The site on this HEPN domain-containing protein, from unclassified Euryarchaeota, poses a mixed chemical problem. Phenylalanine and leucine side chains lie among acidic, basic and polar ones, so a binder has to cover an oily surface while accommodating neighbors that need water or a polar partner. The structures and binding changes described here were predicted by computation, and none was observed experimentally.

Target sequence: MTAESVHMTQYADFRRGASLEENPPQLRVESMFLAVFHLIDACAARRNVHIGKHQGVRHELEANPSILGAKTREVWSAFQDIETRLRPKFVYGRSWKREDFDAVFETAGRIETICREVLG

Starting 65-residue minibinder: QHILTEDDLEKMGYTDDDALYLMTEIVAEKDKDKREKLIDKLIEIFGNSRFGNLVDVFVDHVRSR

A model of the two together, with the target as the first chain:
Amino acid sequence: MTAESVHMTQYADFRRGASLEENPPQLRVESMFLAVFHLIDACAARRNVHIGKHQGVRHELEANPSILGAKTREVWSAFQDIETRLRPKFVYGRSWKREDFDAVFETAGRIETICREVLG
Amino acid sequence: QHILTEDDLEKMGYTDDDALYLMTEIVAEKDKDKREKLIDKLIEIFGNSRFGNLVDVFVDHVRSR
């Protein structure tokens, strides 16, 4: 079992949780966040990089631009926007609006598109 | 009253992946007594942490079903 395949399994698990409409929005957002983190770390694994924790995404992508090539800044900035602006509204019990929920999924969707193209 | 950060949890050997996987195990557990023990574990590890709100939302969700 490769590091990439482990992360893809974790992606699939959390992506499924994010899609379950019966789950509360807070759980769906956290699931989507963890899903795209593992998708990024699967891309990193192809270059023998282990990011390990979501706080390290920007650092490792900037240090290893071969992982995502021209898409490096787009991916880490999108991920950082979810991590630092949007996710805290849900996970830490702050006030959130439908627009915040939609922004998480739209932004995560952009990350998914890029990472899936890299993974083939 | 200390709220455990993500770094504090990591030093204890736990990540938010672990919280979500435990929640999945709780949903899948059909035995009421075993399910309640898993809920107690979730609350013990993550309830007084930065994930405390997420835990509260989840526990309310599961117990209302």

The binder's second helix lay against target F14, L27 and L34. Its fourth helix ran from target V91 and Y92 toward P24, and its first helix offered acidic side chains to target K53 and Q55. Each mutant was made from the best design so far and compared with it, and all substitutions were in the binder.

## D16Q

D16Q ranked far lower than the starting design. The aspartate had rested against target L34 and formed a salt bridge with R87, despite lying near the like-charged E30. With glutamine, no reliable bound arrangement emerged. The longer side chain may have fitted poorly, though there were no dependable new contacts to support that reading.

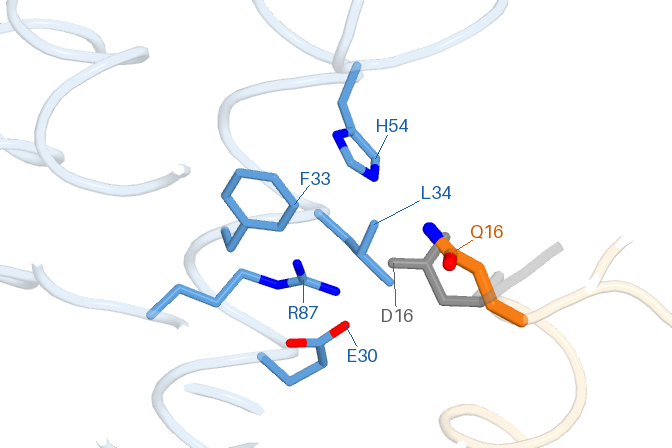
D16Q is shown with the old side chain in gray, the new one in orange, and target E30, L34, H54 and R87 in blue. Each close-up shows one of several predicted models, with close polar atoms joined by dashes; only those that persist from model to model count as bonds in the text.

## Y21I

The Y21I mutant was predicted to bind much more weakly. On the second helix, the tyrosine had covered target D13 and F14 and hydrogen-bonded to D13. Isoleucine has neither a ring nor a hydroxyl, which may explain why this binder could not be placed with any certainty.

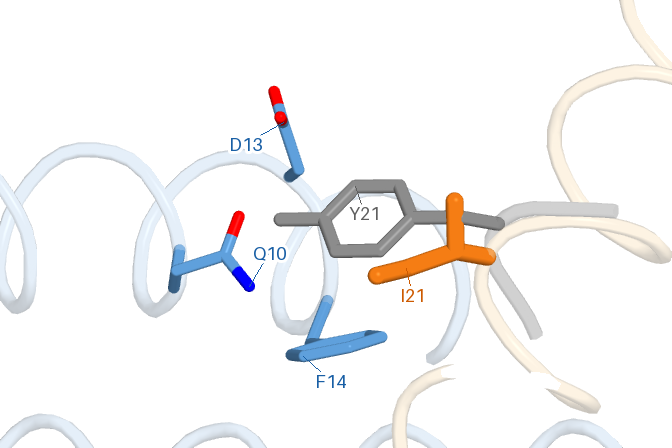
Y21I is shown beside target Q10, D13 and F14.

## D16F

D16F ranked far below the starting design. A large aromatic ring replaced the short acid beside target L34 and R87, and the complex had no trustworthy geometry. Together with the glutamine result, this suggested limited room at binder position 16.

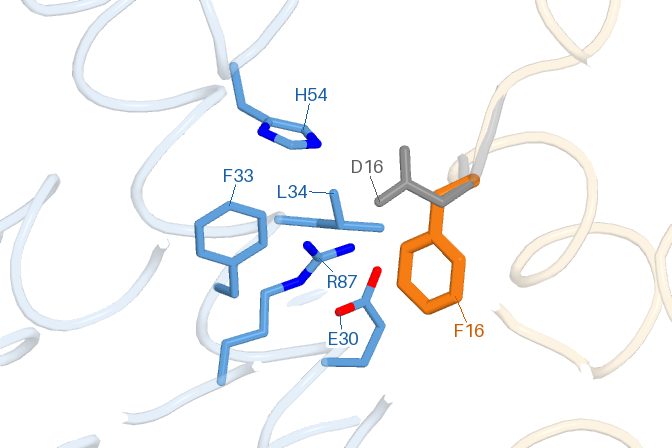
D16F is laid onto the earlier design's pose, near target E30, L34, H54 and R87.

## T24F

T24F was expected to enhance affinity greatly. The threonine, on the second helix, had made no lasting contact, whereas phenylalanine reached target F14, G17 and L27. Glycine has no side chain, so the ring plausibly filled a hollow above G17 between hydrophobic neighbors. This mutant became the best design so far, and F24 was carried forward.

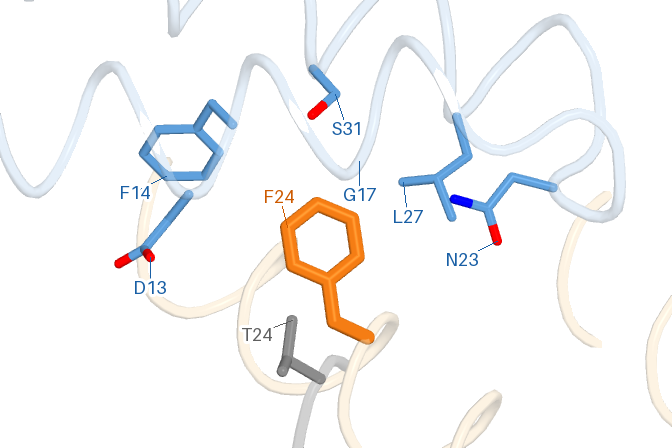
T24F is shown with target F14, G17, L27 and S31.

## L20Y

With L20Y, the design ranked much lower. The leucine had sat centrally on the second helix, among target F14, L27, E30, S31 and L34. Tyrosine gained a hydrogen bond to E30 but lost L27 and S31, while binder D16 parted from target L34 and H54. The ring was probably too bulky to let the helix settle as before.

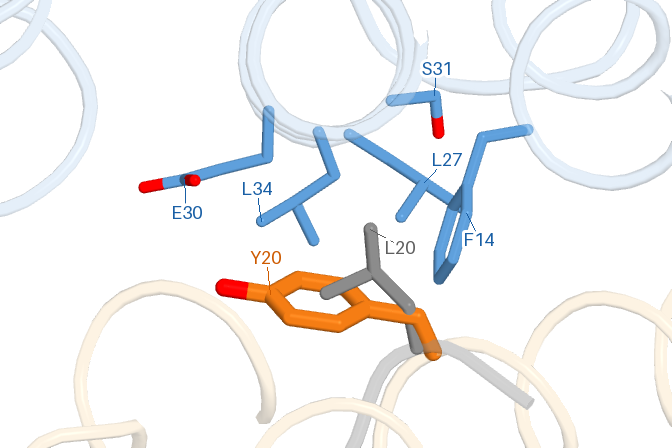
L20Y appears among target F14, L27, E30, S31 and L34.

## Y21K

Y21K was expected to reduce affinity. Lysine still touched target F14 and found a hydrogen bond to Q10, but gave up the tyrosine's packing and hydrogen bonding with D13. Like isoleucine, the flexible chain seemed a poor replacement for a flat ring with a polar tip.

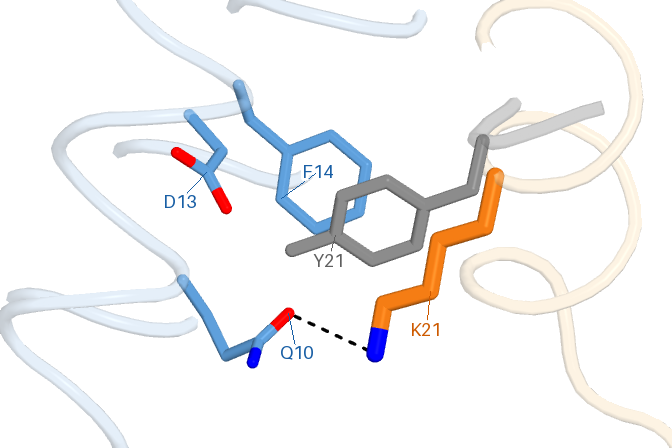
Y21K is drawn with target Q10, D13 and F14.

## V57E+H61Y

The fourth-helix pair V57E+H61Y ranked far lower. Glutamate touched target Q26 as valine had, and tyrosine kept the histidine's contact with target P24 and its hydrogen bond to the E22 backbone. These unchanged contacts did not explain the drop, and neither substitution could be singled out.

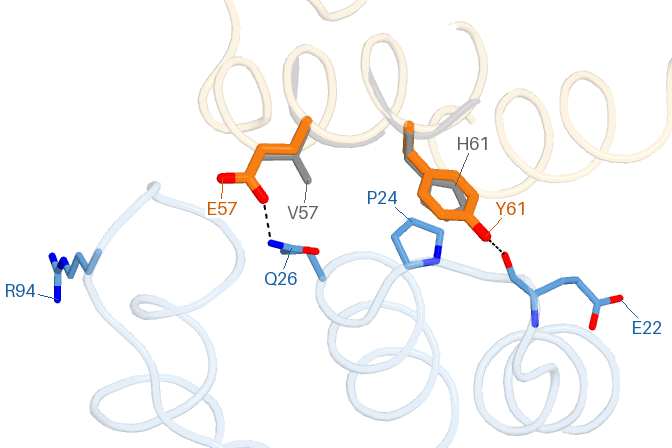
V57E+H61Y is shown near target E22, P24, Q26 and R94.

## N53W+F58W

Much weaker binding was predicted for N53W+F58W. On the fourth helix, binder N53 had hydrogen-bonded to the target V91 backbone and touched Y92 and G93; tryptophan instead lay against Q26, F90 and V91. Binder W58 kept target L27 and added P24. Meanwhile, binder D16 lost target L34 and H54, suggesting that the large rings together shifted the binder.

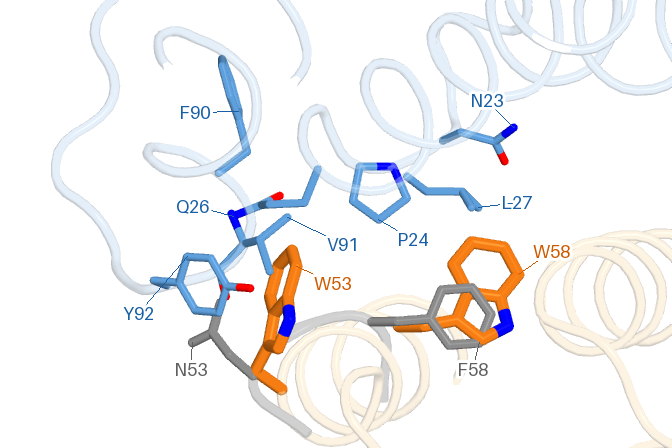
N53W+F58W appears with target P24, Q26, L27, F90, V91 and Y92.

## H61V

H61V left the ranking about the same. Valine stayed against target P24 but could not reproduce the histidine's hydrogen bond to the E22 backbone. Elsewhere, binder V27 gained contact with target E22, and binder D16 lost its bond to target H54. The histidine's hydrogen bond appeared dispensable, but the substitution was not kept.

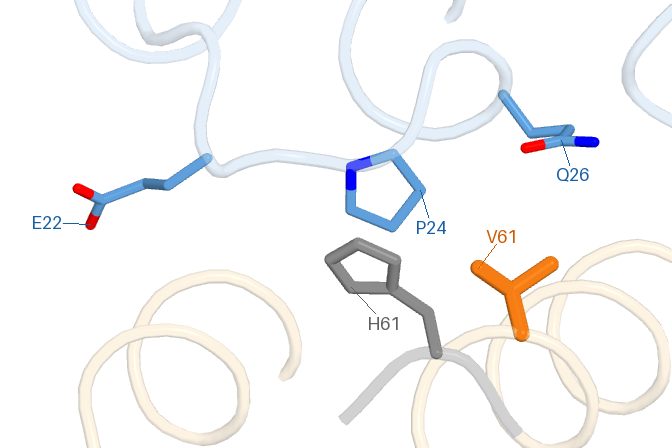
H61V is shown beside target E22, P24 and Q26.

## F51N+N53S

F51N+N53S was predicted to bind about as tightly as the best design so far. Binder F51 had leaned on target V91, whereas asparagine only grazed E30. Serine at binder position 53 retained target Y92 but lost G93 and the V91 backbone bond. New packing elsewhere, including binder F24 against target S31, may have compensated. Neither substitution was retained.

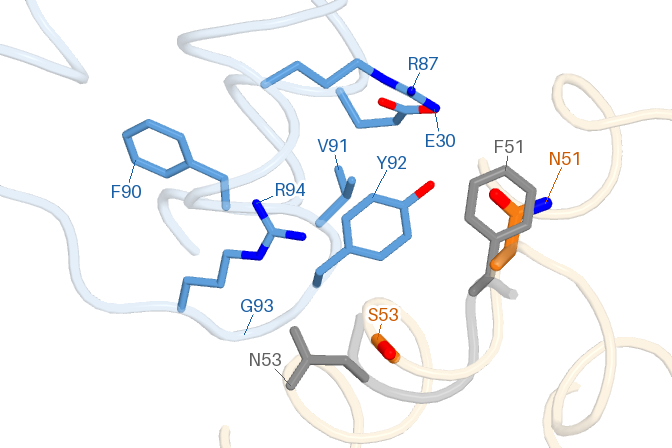
F51N+N53S is drawn near target E30, V91, Y92 and G93.

## E10D+V57Y

E10D+V57Y ranked lower. On the first helix, binder E10 had formed a salt bridge with target K53, and the shorter aspartate found no stable partner. Tyrosine at binder position 57 touched target Q26, as valine had. The missing salt bridge was a plausible cause, although the tyrosine could also have contributed.

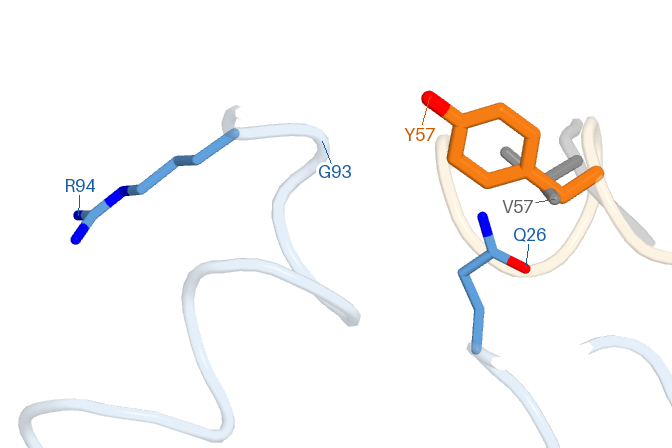
The V57Y substitution is shown with target Q26, G93 and R94.

## L20V

The L20V mutant was predicted to bind more tightly. Valine kept the leucine's contacts with target F14, L27, E30 and L34, giving up S31. Considered alongside the tyrosine result, this suggested a snug site where a compact hydrophobic side chain fitted more easily. L20V joined T24F in the best design so far.

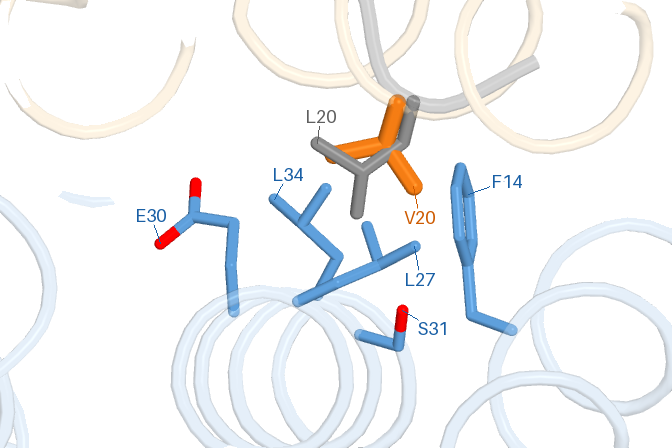
L20V is shown among target F14, L27, E30, S31 and L34.

## D16A

D16A ranked higher and was carried forward. Alanine kept the contact with target L34, while the aspartate's hydrogen bond to H54, salt bridge with R87 and close approach to the negative E30 all disappeared. Binder E6 took over the interactions with H54 and R87. Removing the repulsion probably helped, but glutamine and phenylalanine had also removed the charge, so small size seemed to matter too.

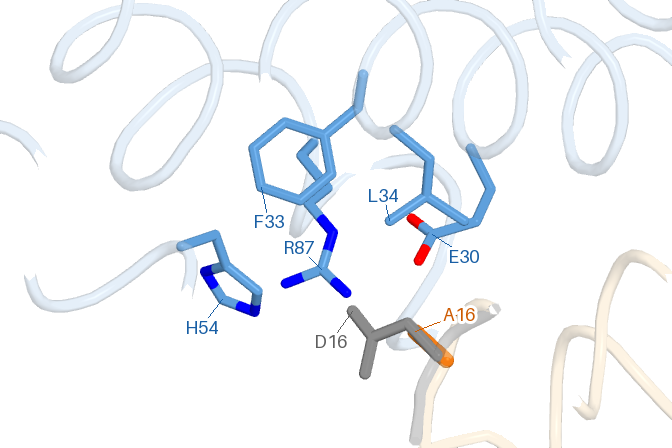
D16A appears beside target E30, L34, H54 and R87.

## D17Y

D17Y was expected to reduce affinity sharply. The second-helix aspartate had touched target F14 and hydrogen-bonded to H38. Tyrosine preserved both interactions and added packing against L34 and H38, but binder E6 lost its links to target H54 and R87. The ring may have gained local contact at the cost of displacing the first helix.

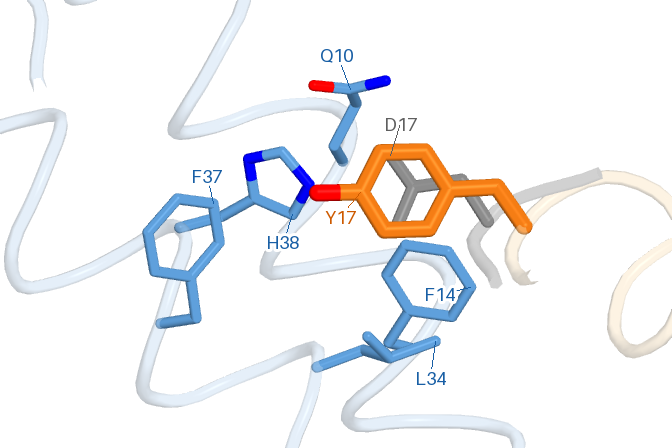
D17Y is drawn with target Q10, F14, L34 and H38.

## D17F+F24Q

D17F+F24Q ranked far lower, and its position on the target was left uncertain. Phenylalanine could not supply the aspartate's hydrogen bond to target H38, and glutamine put a polar amide where binder F24 had covered target F14, G17 and L27. Either substitution, or both, could have been responsible.

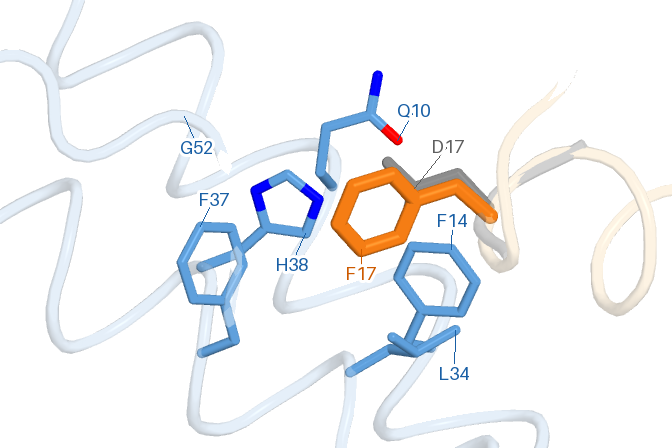
The D17F substitution is shown near target Q10, F14, L34 and H38.

## H61F

Predicted affinity hardly changed with H61F, which was not kept. The histidine's hydrogen bond to the target E22 backbone gave way to phenylalanine packing against E22, while contact with P24 remained. As with valine, a nonpolar contact seemed sufficient at this end of the fourth helix.

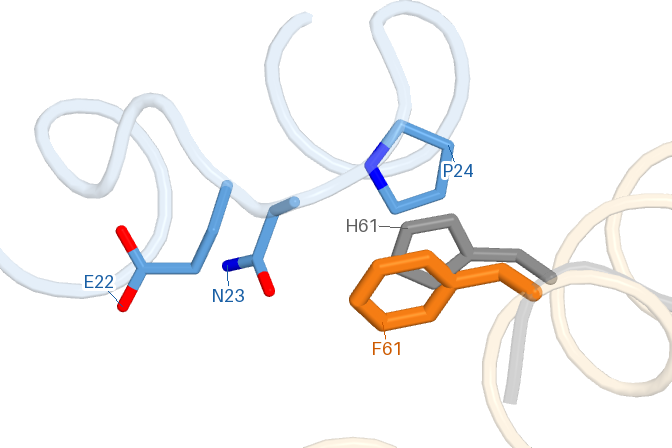
H61F appears next to target E22, N23 and P24.

## N53D

N53D ranked about level with the best design so far. In that design, the asparagine hydrogen-bonded to the target F90 backbone and touched Y92 and G93. Aspartate stayed against G93 and bonded to its backbone instead. The exchange of backbone partners was apparently even, and the asparagine was retained.

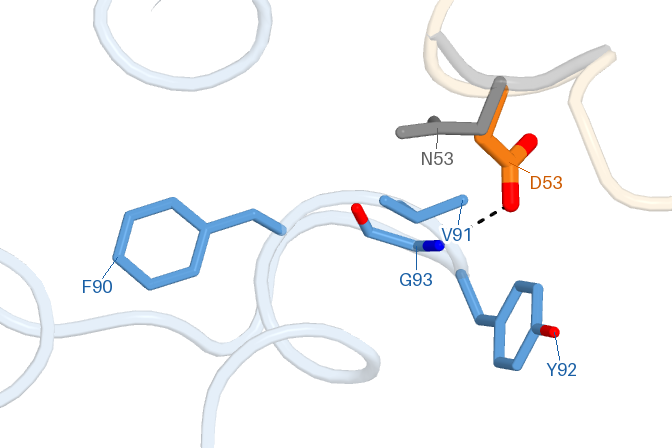
N53D is shown with target F90, V91, Y92 and G93.

## V57T

V57T was expected to leave affinity essentially unchanged. Threonine resembles valine in size and branching, and it rested against the same target residue, Q26. The similar shape probably explained the tolerance for a hydroxyl here. Valine stayed in the design.

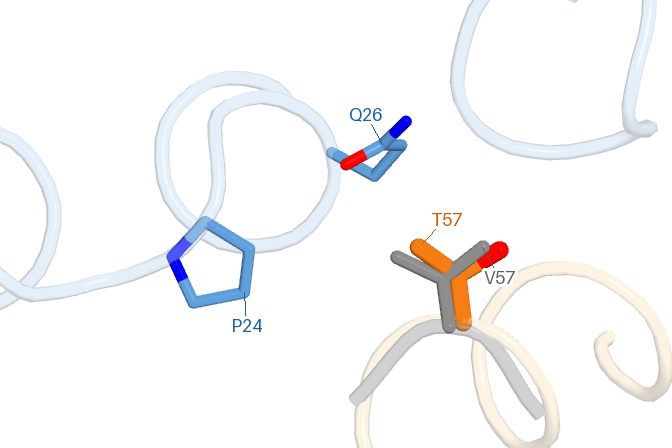
V57T is drawn beside target P24 and Q26.

## R50V+F58V

Tighter binding was predicted for R50V+F58V, and both substitutions were kept. Binder R50, in the loop before the fourth helix, had packed against and hydrogen-bonded to target Y92; valine only brushed V91 and Y92. Binder V58 maintained the phenylalanine's contact with target L27.

Elsewhere, binder D7 gained a salt bridge with target K53 as binder E10 stopped packing against it, and binder F24 and V27 reached target S31 and E22, respectively. The smaller side chains may have let the binder settle differently, but their separate contributions were unresolved.

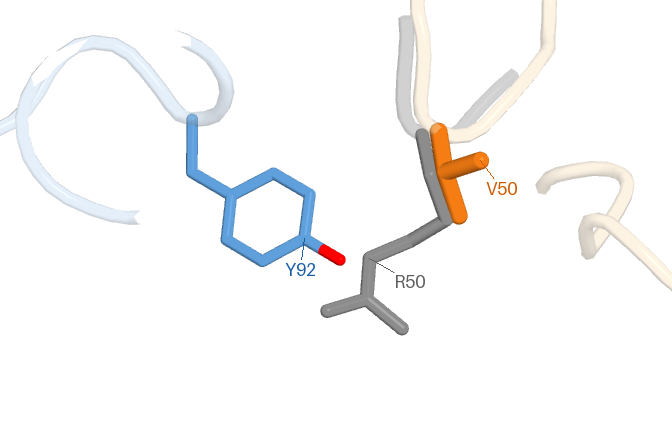
The R50V substitution is shown beside target Y92.

## The final design and its interface

The best design overall combined D16A+L20V+T24F+R50V+F58V. It ranked far higher than the start and had a well-defined predicted interface.

Final sequence: QHILTEDDLEKMGYTADDAVYLMFEIVAEKDKDKREKLIDKLIEIFGNSVFGNLVDVVVDHVRSR

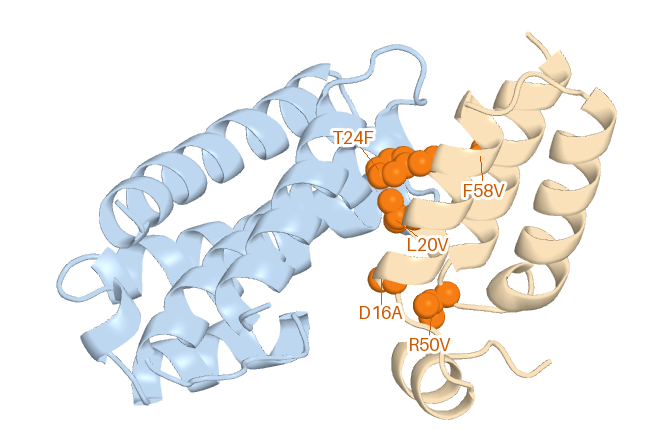
The whole final complex is shown with the target in pale blue, the binder in pale orange, and side chains that differ from the start as orange spheres.

The predictions favored an interface built around the binder's second helix, with side chains matched to the available space. That meant an aromatic ring at position 24 against target F14, G17 and L27, a compact hydrophobic residue at 20, and a small, uncharged one at 16 near target E30. They also favored keeping binder Y21 against target D13 and F14, and the short, polar binder D17 at target H38.

Around that core, the preferred design paired first-helix acids with target bases: binder E6 with R87, and binder D7 and E10 with K53. The fourth helix supplied packing through L54, which was never varied, and tolerated modest polar substitutions at 51, 53 and 57 and nonpolar ones at 61. Valines at binder positions 50 and 58 were favored as a pair.

What the predictions most consistently disfavored was misplaced bulk: larger side chains at binder positions 16, 17 and 20, or paired tryptophans at 53 and 58. They also argued against removing the tyrosine at 21, and against the combinations V57E+H61Y and E10D+V57Y. Added size was rewarded only at position 24, where the target appeared to have room for it.